Changes to a minibinder against a Saccharomycetaceae ferroxidase

The binder covers a patch of beta strands and adjoining loops on a ferroxidase from Saccharomycetaceae. All structures and binding changes here are predictions from a computational model that evaluates interfaces, and none is measured.

Target sequence: MRAPPELAQLTPQAYHKQADEFLNDLLDRLEALGDERPDIIADSEYSQGVLTLSVPALGTYVINKQPPNKQIWLSSPVSGPNRYDLIDGEWVSLRDGSRLMAVLSRELGRALDNPDYAL

Starting binder, 76 residues: MSEEKKRKLFELVEGEPLQHLSRPLRLVLLTYVEYLARNPEKIPNLKEDMYDIFEFFGLPELADEAIEEFKKILNQ

Predicted complex (target, then binder):
Amino acid sequence: MRAPPELAQLTPQAYHKQADEFLNDLLDRLEALGDERPDIIADSEYSQGVLTLSVPALGTYVINKQPPNKQIWLSSPVSGPNRYDLIDGEWVSLRDGSRLMAVLSRELGRALDNPDYAL
Amino acid sequence: MSEEKKRKLFELVEGEPLQHLSRPLRLVLLTYVEYLARNPEKIPNLKEDMYDIFEFFGLPELADEAIEEFKKILNQ
């Protein structure tokens, strides 16, 4: 499958910058949630392109950079594997149109019993 | 999926047959077991999903072994 034109323009350096910024920002938000609700977030860590998130009620999330395809991969114990491309400043799944942050917010909202939760 | 099959899949991923795989890959496989347990109607996608997982880790040649081991348990 050919990448959309905007994905073909992304340099490896820009990809790494954008992906690392997203994942570090995500880690900061998950750490803040875990500080407030350690019963919901047992652990979160980002190292060498791999973010792991332990949510006792749901299982373990693994969120990884995939540099060859300039994507971020999600392994969710709830919604399964998905791949996200950077489109207009957001990480979006071409398979189903979902935004990565929105998927994580919705699934964590289930654990928080808060359907409007947003990271 | 039954709790017994889920347990057997966890033991498979953490046991000797797949213990040689890297810890990150094994975590993804454990996460995938949780996903299948919640979504048993997705089990028919096992082959496609496993190829995606192993290709992501640069180990496409190991996917068939994992697929066959998962199928042995899922088809019990």

On the binder's second helix, Val28 and Thr31 lie against the strands, while Tyr32, Glu34, Tyr35 and Arg38, followed by Asn39 in a loop, meet the target loop around Pro77 and Pro81. From the third helix, binder Asp52, Ile53 and Phe56 gather at target Trp73. Each mutant is made from and compared with the incumbent, the best design so far, which is initially the starting binder. Changes always refer to binder residues.

The mutant p.Tyr32Ile/p.Arg38Gln is expected to be a much weaker binder. Binder Tyr32 rests on target Pro81, and Arg38 hydrogen bonds to the target backbone at Ala57, Leu58 and Pro77. Neither replacement holds a lasting contact, and binder Tyr35 and Asn39 also lose their hydrogen bonds to the target loop. Some new packing appears elsewhere, apparently too little to compensate. The effects of the two changes cannot be separated.

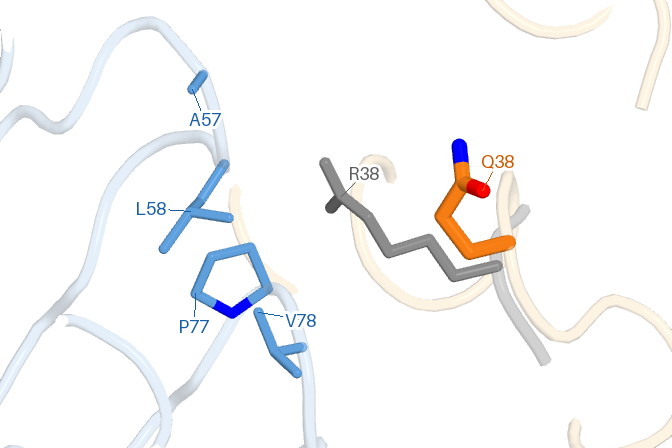
The p.Arg38Gln change near target Ala57, Leu58, Pro77 and Val78, with the old side chain gray, the new one orange and target residues blue. Only one of the repeated predictions is pictured each time, with dashes for its possible hydrogen bonds; a bond that most other predictions lack is treated as absent in the text.

With p.Arg38Leu alone, the modelled interaction gets weaker. Leucine only grazes target Leu58 and Pro77, and its side chain cannot donate hydrogen bonds. Arginine's long reach and guanidinium group probably matter because they satisfy backbone carbonyls in this part of the target.

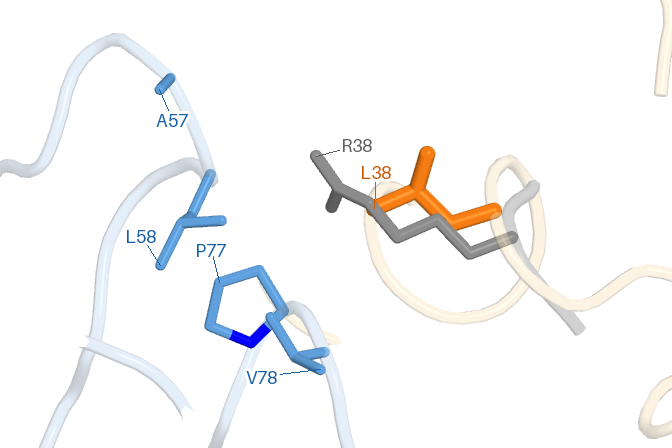
The p.Arg38Leu change beside target Ala57, Leu58, Pro77 and Val78.

The change p.Glu34Gln leaves predicted affinity about the same, and the incumbent stays. Like glutamate, glutamine lies against target Pro77, and it adds contact with target Gly59 and a hydrogen bond to the backbone of target Thr60. The backbone hydrogen bond between binder Tyr35 and target Pro77 disappears, so gain and loss may cancel.

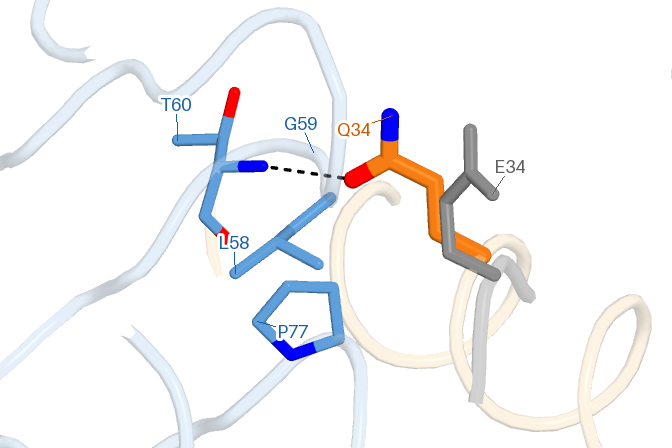
The p.Glu34Gln change with target Leu58, Gly59, Thr60 and Pro77.

Combining p.Val28Asp/p.Arg38Leu is expected to reduce affinity sharply. The model cannot place this binder reliably, so its contacts are unknown. Since p.Arg38Leu alone costs less, aspartate probably adds to the harm, putting a charge where valine sits against target Val62 and Ser75.

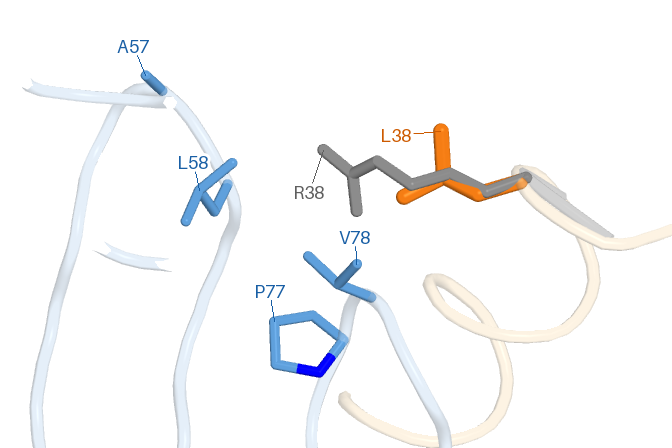
The p.Arg38Leu change, with the mutant overlaid on the earlier design's pose, near target Ala57, Leu58, Pro77 and Val78.

With p.Glu34Gly, the modelled interface deteriorates. Glycine gives up nearly all of glutamate's contact with target Pro77 and may also destabilize the second helix. Binder Tyr35 loses its backbone hydrogen bond too, but that happens without a net penalty in p.Glu34Gln, making the missing side chain the likelier cause.

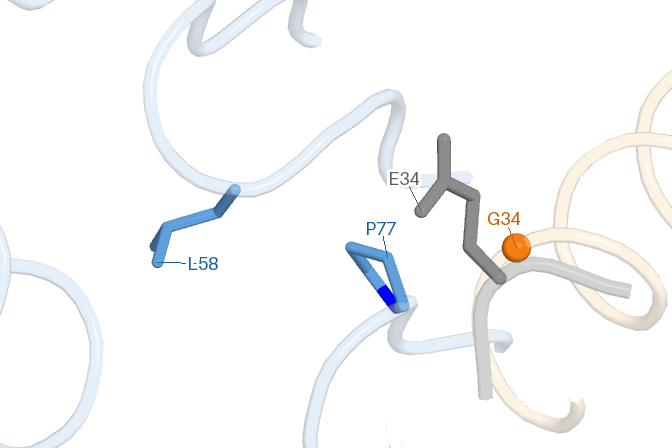
The p.Glu34Gly change next to target Leu58 and Pro77.

The pair p.Pro24Leu/p.Asp52Glu is expected to enhance affinity. On the second helix, Pro24 has no persistent contact, whereas leucine reaches target Val50. On the third, Glu52 keeps aspartate's contact with target Trp73 and forms salt bridges to target Arg83 and Arg95, plausibly thanks to its extra methylene. Binder Leu27 also settles against target Thr60 and Val62. Either change could account for the gain, and both pass into the new incumbent.

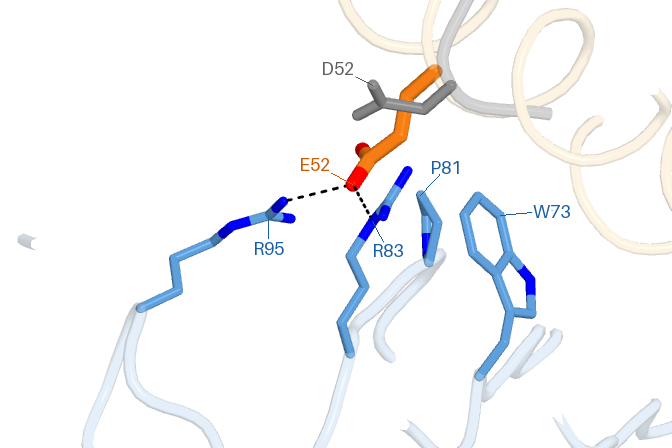
The p.Asp52Glu change among target Trp73, Pro81, Arg83 and Arg95.

The modelled interaction becomes far weaker with p.Val28Ser. Valine fits against target Val62 and Ser75, which the smaller, polar serine scarcely reaches. Together with the aspartate mutant, this suggests that the position needs nonpolar bulk against the strands.

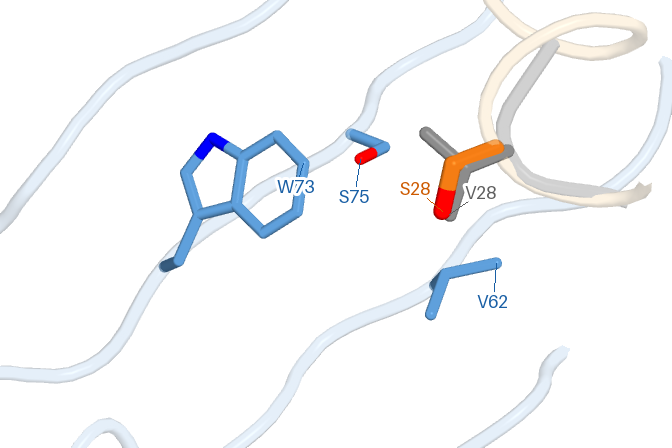
The p.Val28Ser change facing target Val62, Trp73 and Ser75.

One helical turn along, p.Thr31Glu is expected to reduce affinity greatly. The hydrogen bond to the backbone of target Thr60 survives, but packing shifts from target Ser75, Ser76 and Pro77 to Thr60, which loses its contact with binder Leu27. A long, charged side chain seems poorly suited to the space that compact threonine fills.

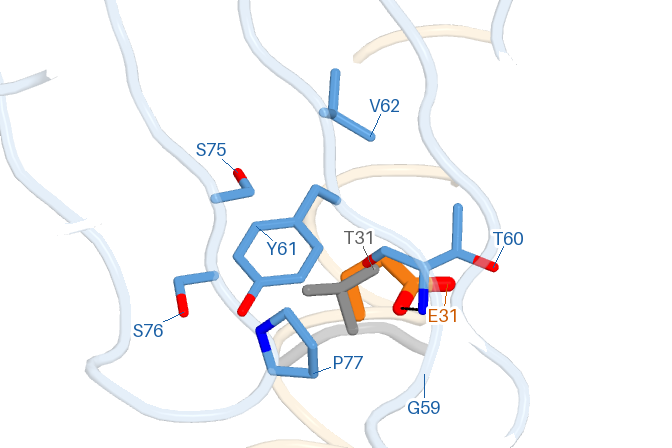
The p.Thr31Glu change with target Gly59 to Val62 and Ser75 to Pro77.

The mutant p.Arg38Val/p.Phe56Trp is expected to be a weaker binder. Valine loses arginine's hydrogen bonds and only brushes target Pro77. On the third helix, Phe56 spans target Asn64, Gln66 and Trp73, but the larger tryptophan keeps only Trp73. The loss at position 38 resembles that of p.Arg38Leu, so the cost of tryptophan itself remains uncertain.

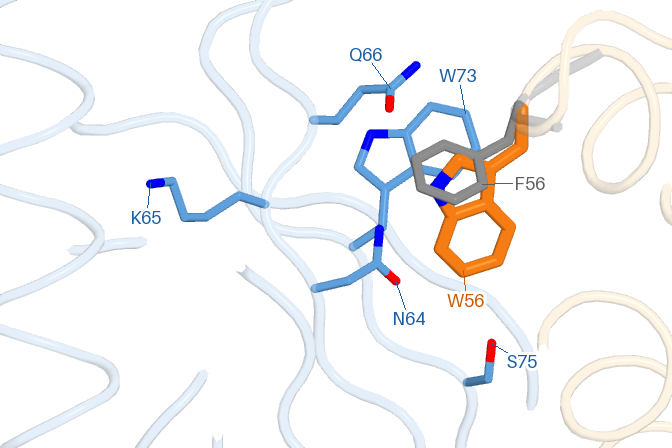
The p.Phe56Trp change near target Asn64, Lys65, Gln66, Trp73 and Ser75.

Under p.Leu27Met/p.Thr31Arg, the modelled interface deteriorates severely. Methionine retains target Val62 but not Thr60. Arginine still bonds to the target backbone at Thr60, yet lies along target Thr60, Tyr61, Val62 and Ser75, leaving Ser76 and Pro77. Binder Val28 loses target Val62, and binder Tyr35 and Arg38 lose hydrogen bonds to target Pro77 and Ala57, respectively. Crowding by arginine may disturb the helix, although this pair alone cannot establish that.

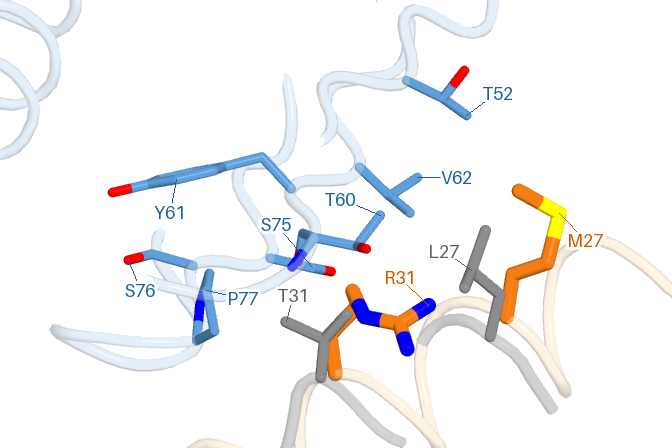
The p.Leu27Met/p.Thr31Arg changes with target Thr52, Thr60 to Val62 and Ser75 to Pro77.

By itself, p.Leu27Met leaves the modelled interaction essentially unchanged and is not kept. Methionine covers target Thr60 and Val62 as leucine does, consistent with their similar size and nonpolar character. This points to p.Thr31Arg as the main problem in the preceding pair.

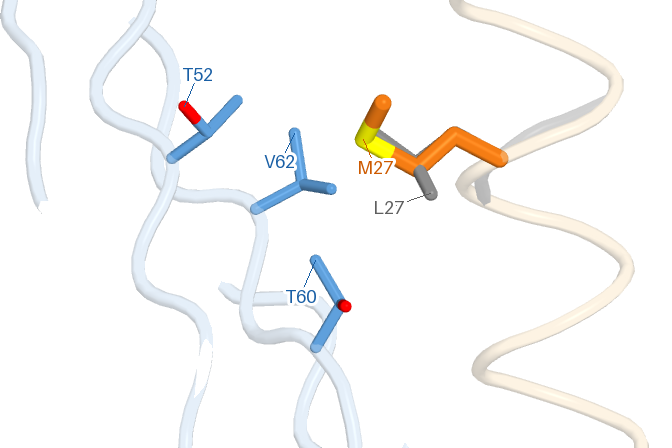
The p.Leu27Met change beside target Thr52, Thr60 and Val62.

With p.Pro17Ala, the modelled interaction gets stronger. The position lies in a binder loop where neither proline nor alanine keeps contact with the target, so the contacts do not explain the gain. An effect on the binder's own conformation is possible. The new incumbent carries Ala17 along with Leu24 and Glu52.

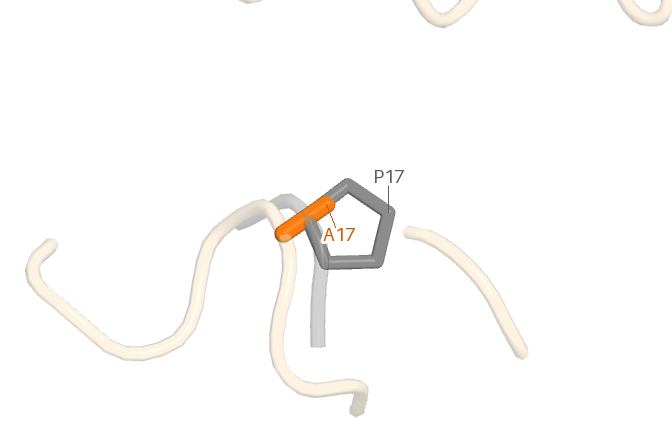
The p.Pro17Ala change, with no target residue near enough to draw.

On the third helix, p.Asp49Tyr is expected to reduce affinity. Aspartate only skims target Pro81, whereas tyrosine packs against it, and binder Tyr32 loses its own contact with that proline. The two rings may compete for the same small surface, so the added contact comes at the expense of an existing one.

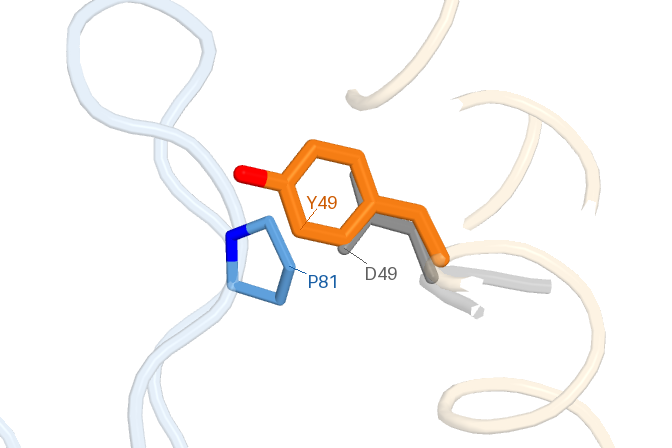
The p.Asp49Tyr change next to target Pro81.

A weaker binder is expected from p.Val28Leu/p.Thr31Gln. Leucine preserves valine's contact with target Val62. Glutamine keeps the hydrogen bond to the target backbone at Thr60 and adds another at Ser75, but gives up target Ser76 and Pro77. Binder Leu27, Tyr32 and Glu34 also lose packing, despite gains elsewhere. Neither change is isolated, though the retreat from target Pro77 echoes the other long side chains at binder position 31.

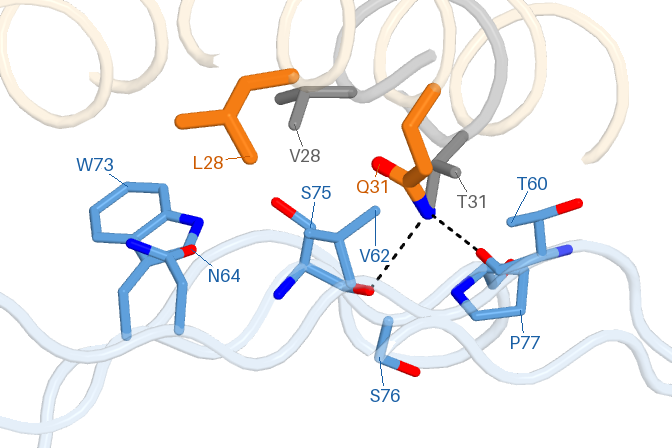
The p.Val28Leu/p.Thr31Gln changes with target Thr60, Val62, Asn64, Trp73 and Ser75 to Pro77.

Predicted affinity holds roughly steady with p.Glu34Asp, so the incumbent keeps glutamate. The shorter aspartate still rests on target Pro77, suggesting that this contact matters more than exact side-chain length.

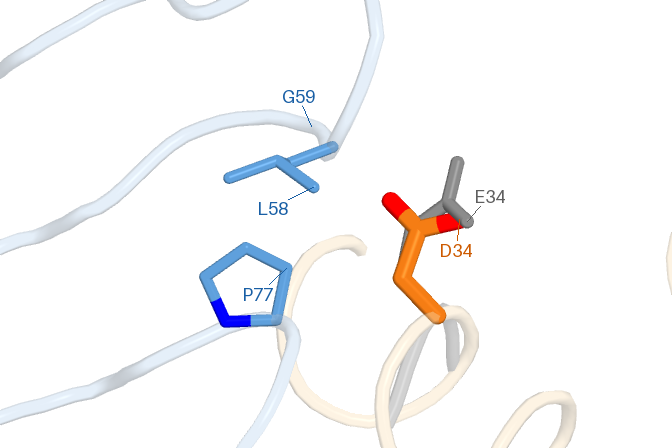
The p.Glu34Asp change near target Leu58, Gly59 and Pro77.

The combination p.Leu27Met/p.Glu34Gln makes little difference to predicted affinity and is not carried forward. Methionine keeps target Val62 and trades target Thr60 for Thr52. Glutamine again adds target Gly59 and a hydrogen bond to the Thr60 backbone, while binder Tyr35 loses its backbone bond. Changes tolerated separately are here tolerated together.

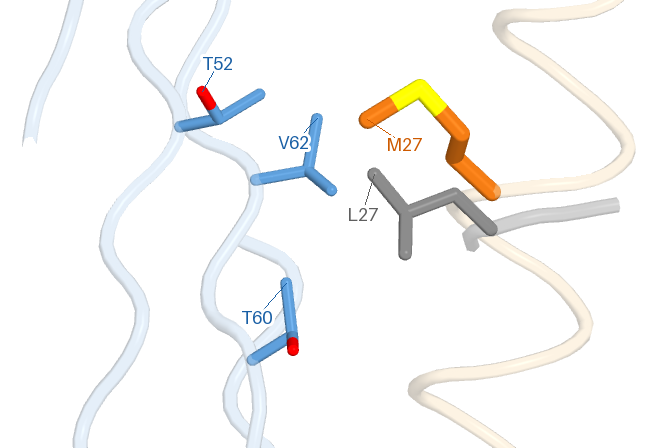
The p.Leu27Met change in the double mutant, with target Thr52, Thr60 and Val62.

With p.Asn39Gln/p.Asp49Pro, the modelled interaction gets much weaker. In the binder loop, asparagine hydrogen bonds to the backbone of target Val78, which glutamine merely grazes. Proline loses aspartate's marginal contact with target Pro81, and binder Glu52 and Ile53 come away from target Trp73. Lacking a backbone amide hydrogen, proline may distort the third helix, but either change could contribute.

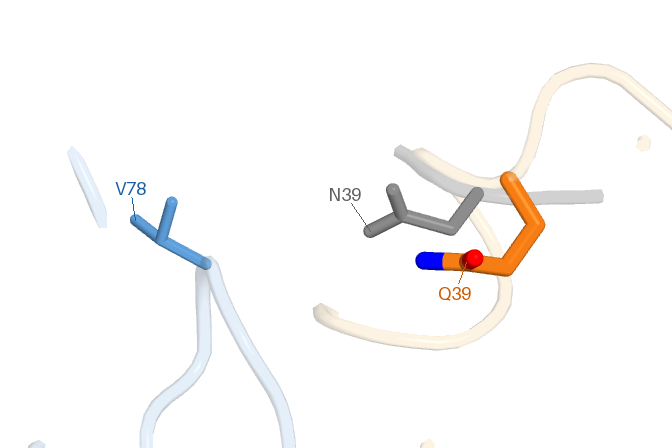
The p.Asn39Gln change beside target Val78.

The best design overall is p.Pro17Ala/p.Pro24Leu/p.Asp52Glu. It is expected to be a much stronger binder than the starting design, and its interface is predicted with confidence.

Final sequence: MSEEKKRKLFELVEGEALQHLSRLLRLVLLTYVEYLARNPEKIPNLKEDMYEIFEFFGLPELADEAIEEFKKILNQ

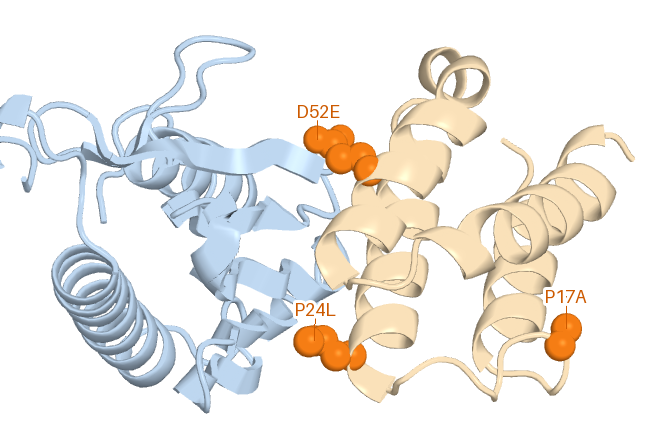
The final complex, with the target pale blue, the binder pale orange and the side chains that differ from the start as orange spheres.

Against this target, the predictions favor a second helix that lays nonpolar side chains on the strands: leucine at binder position 24 by target Val50, and leucine or methionine at 27 and valine at 28 by target Val62. At binder position 31 they favor compact threonine, which bonds to the backbone of target Thr60 while fitting against target Ser75 to Pro77. The target's loops appear to suit aromatic packing from binder Tyr32 and Tyr35 and hydrogen bonds from binder Arg38 and Asn39. Binder position 34 accepts glutamate, aspartate or glutamine.

On the third helix, the favored design surrounds target Trp73 with binder Glu52, Ile53 and Phe56, the glutamate also reaching target Arg83 and Arg95. Binder Leu24 and Glu52 are supported only as a pair, and Ala17 is favored for reasons the contacts do not reveal. The predictions argue against small polar or charged residues at binder position 28, long side chains at 31, glycine at 34, replacing Arg38, and tyrosine or, less certainly, proline at 49.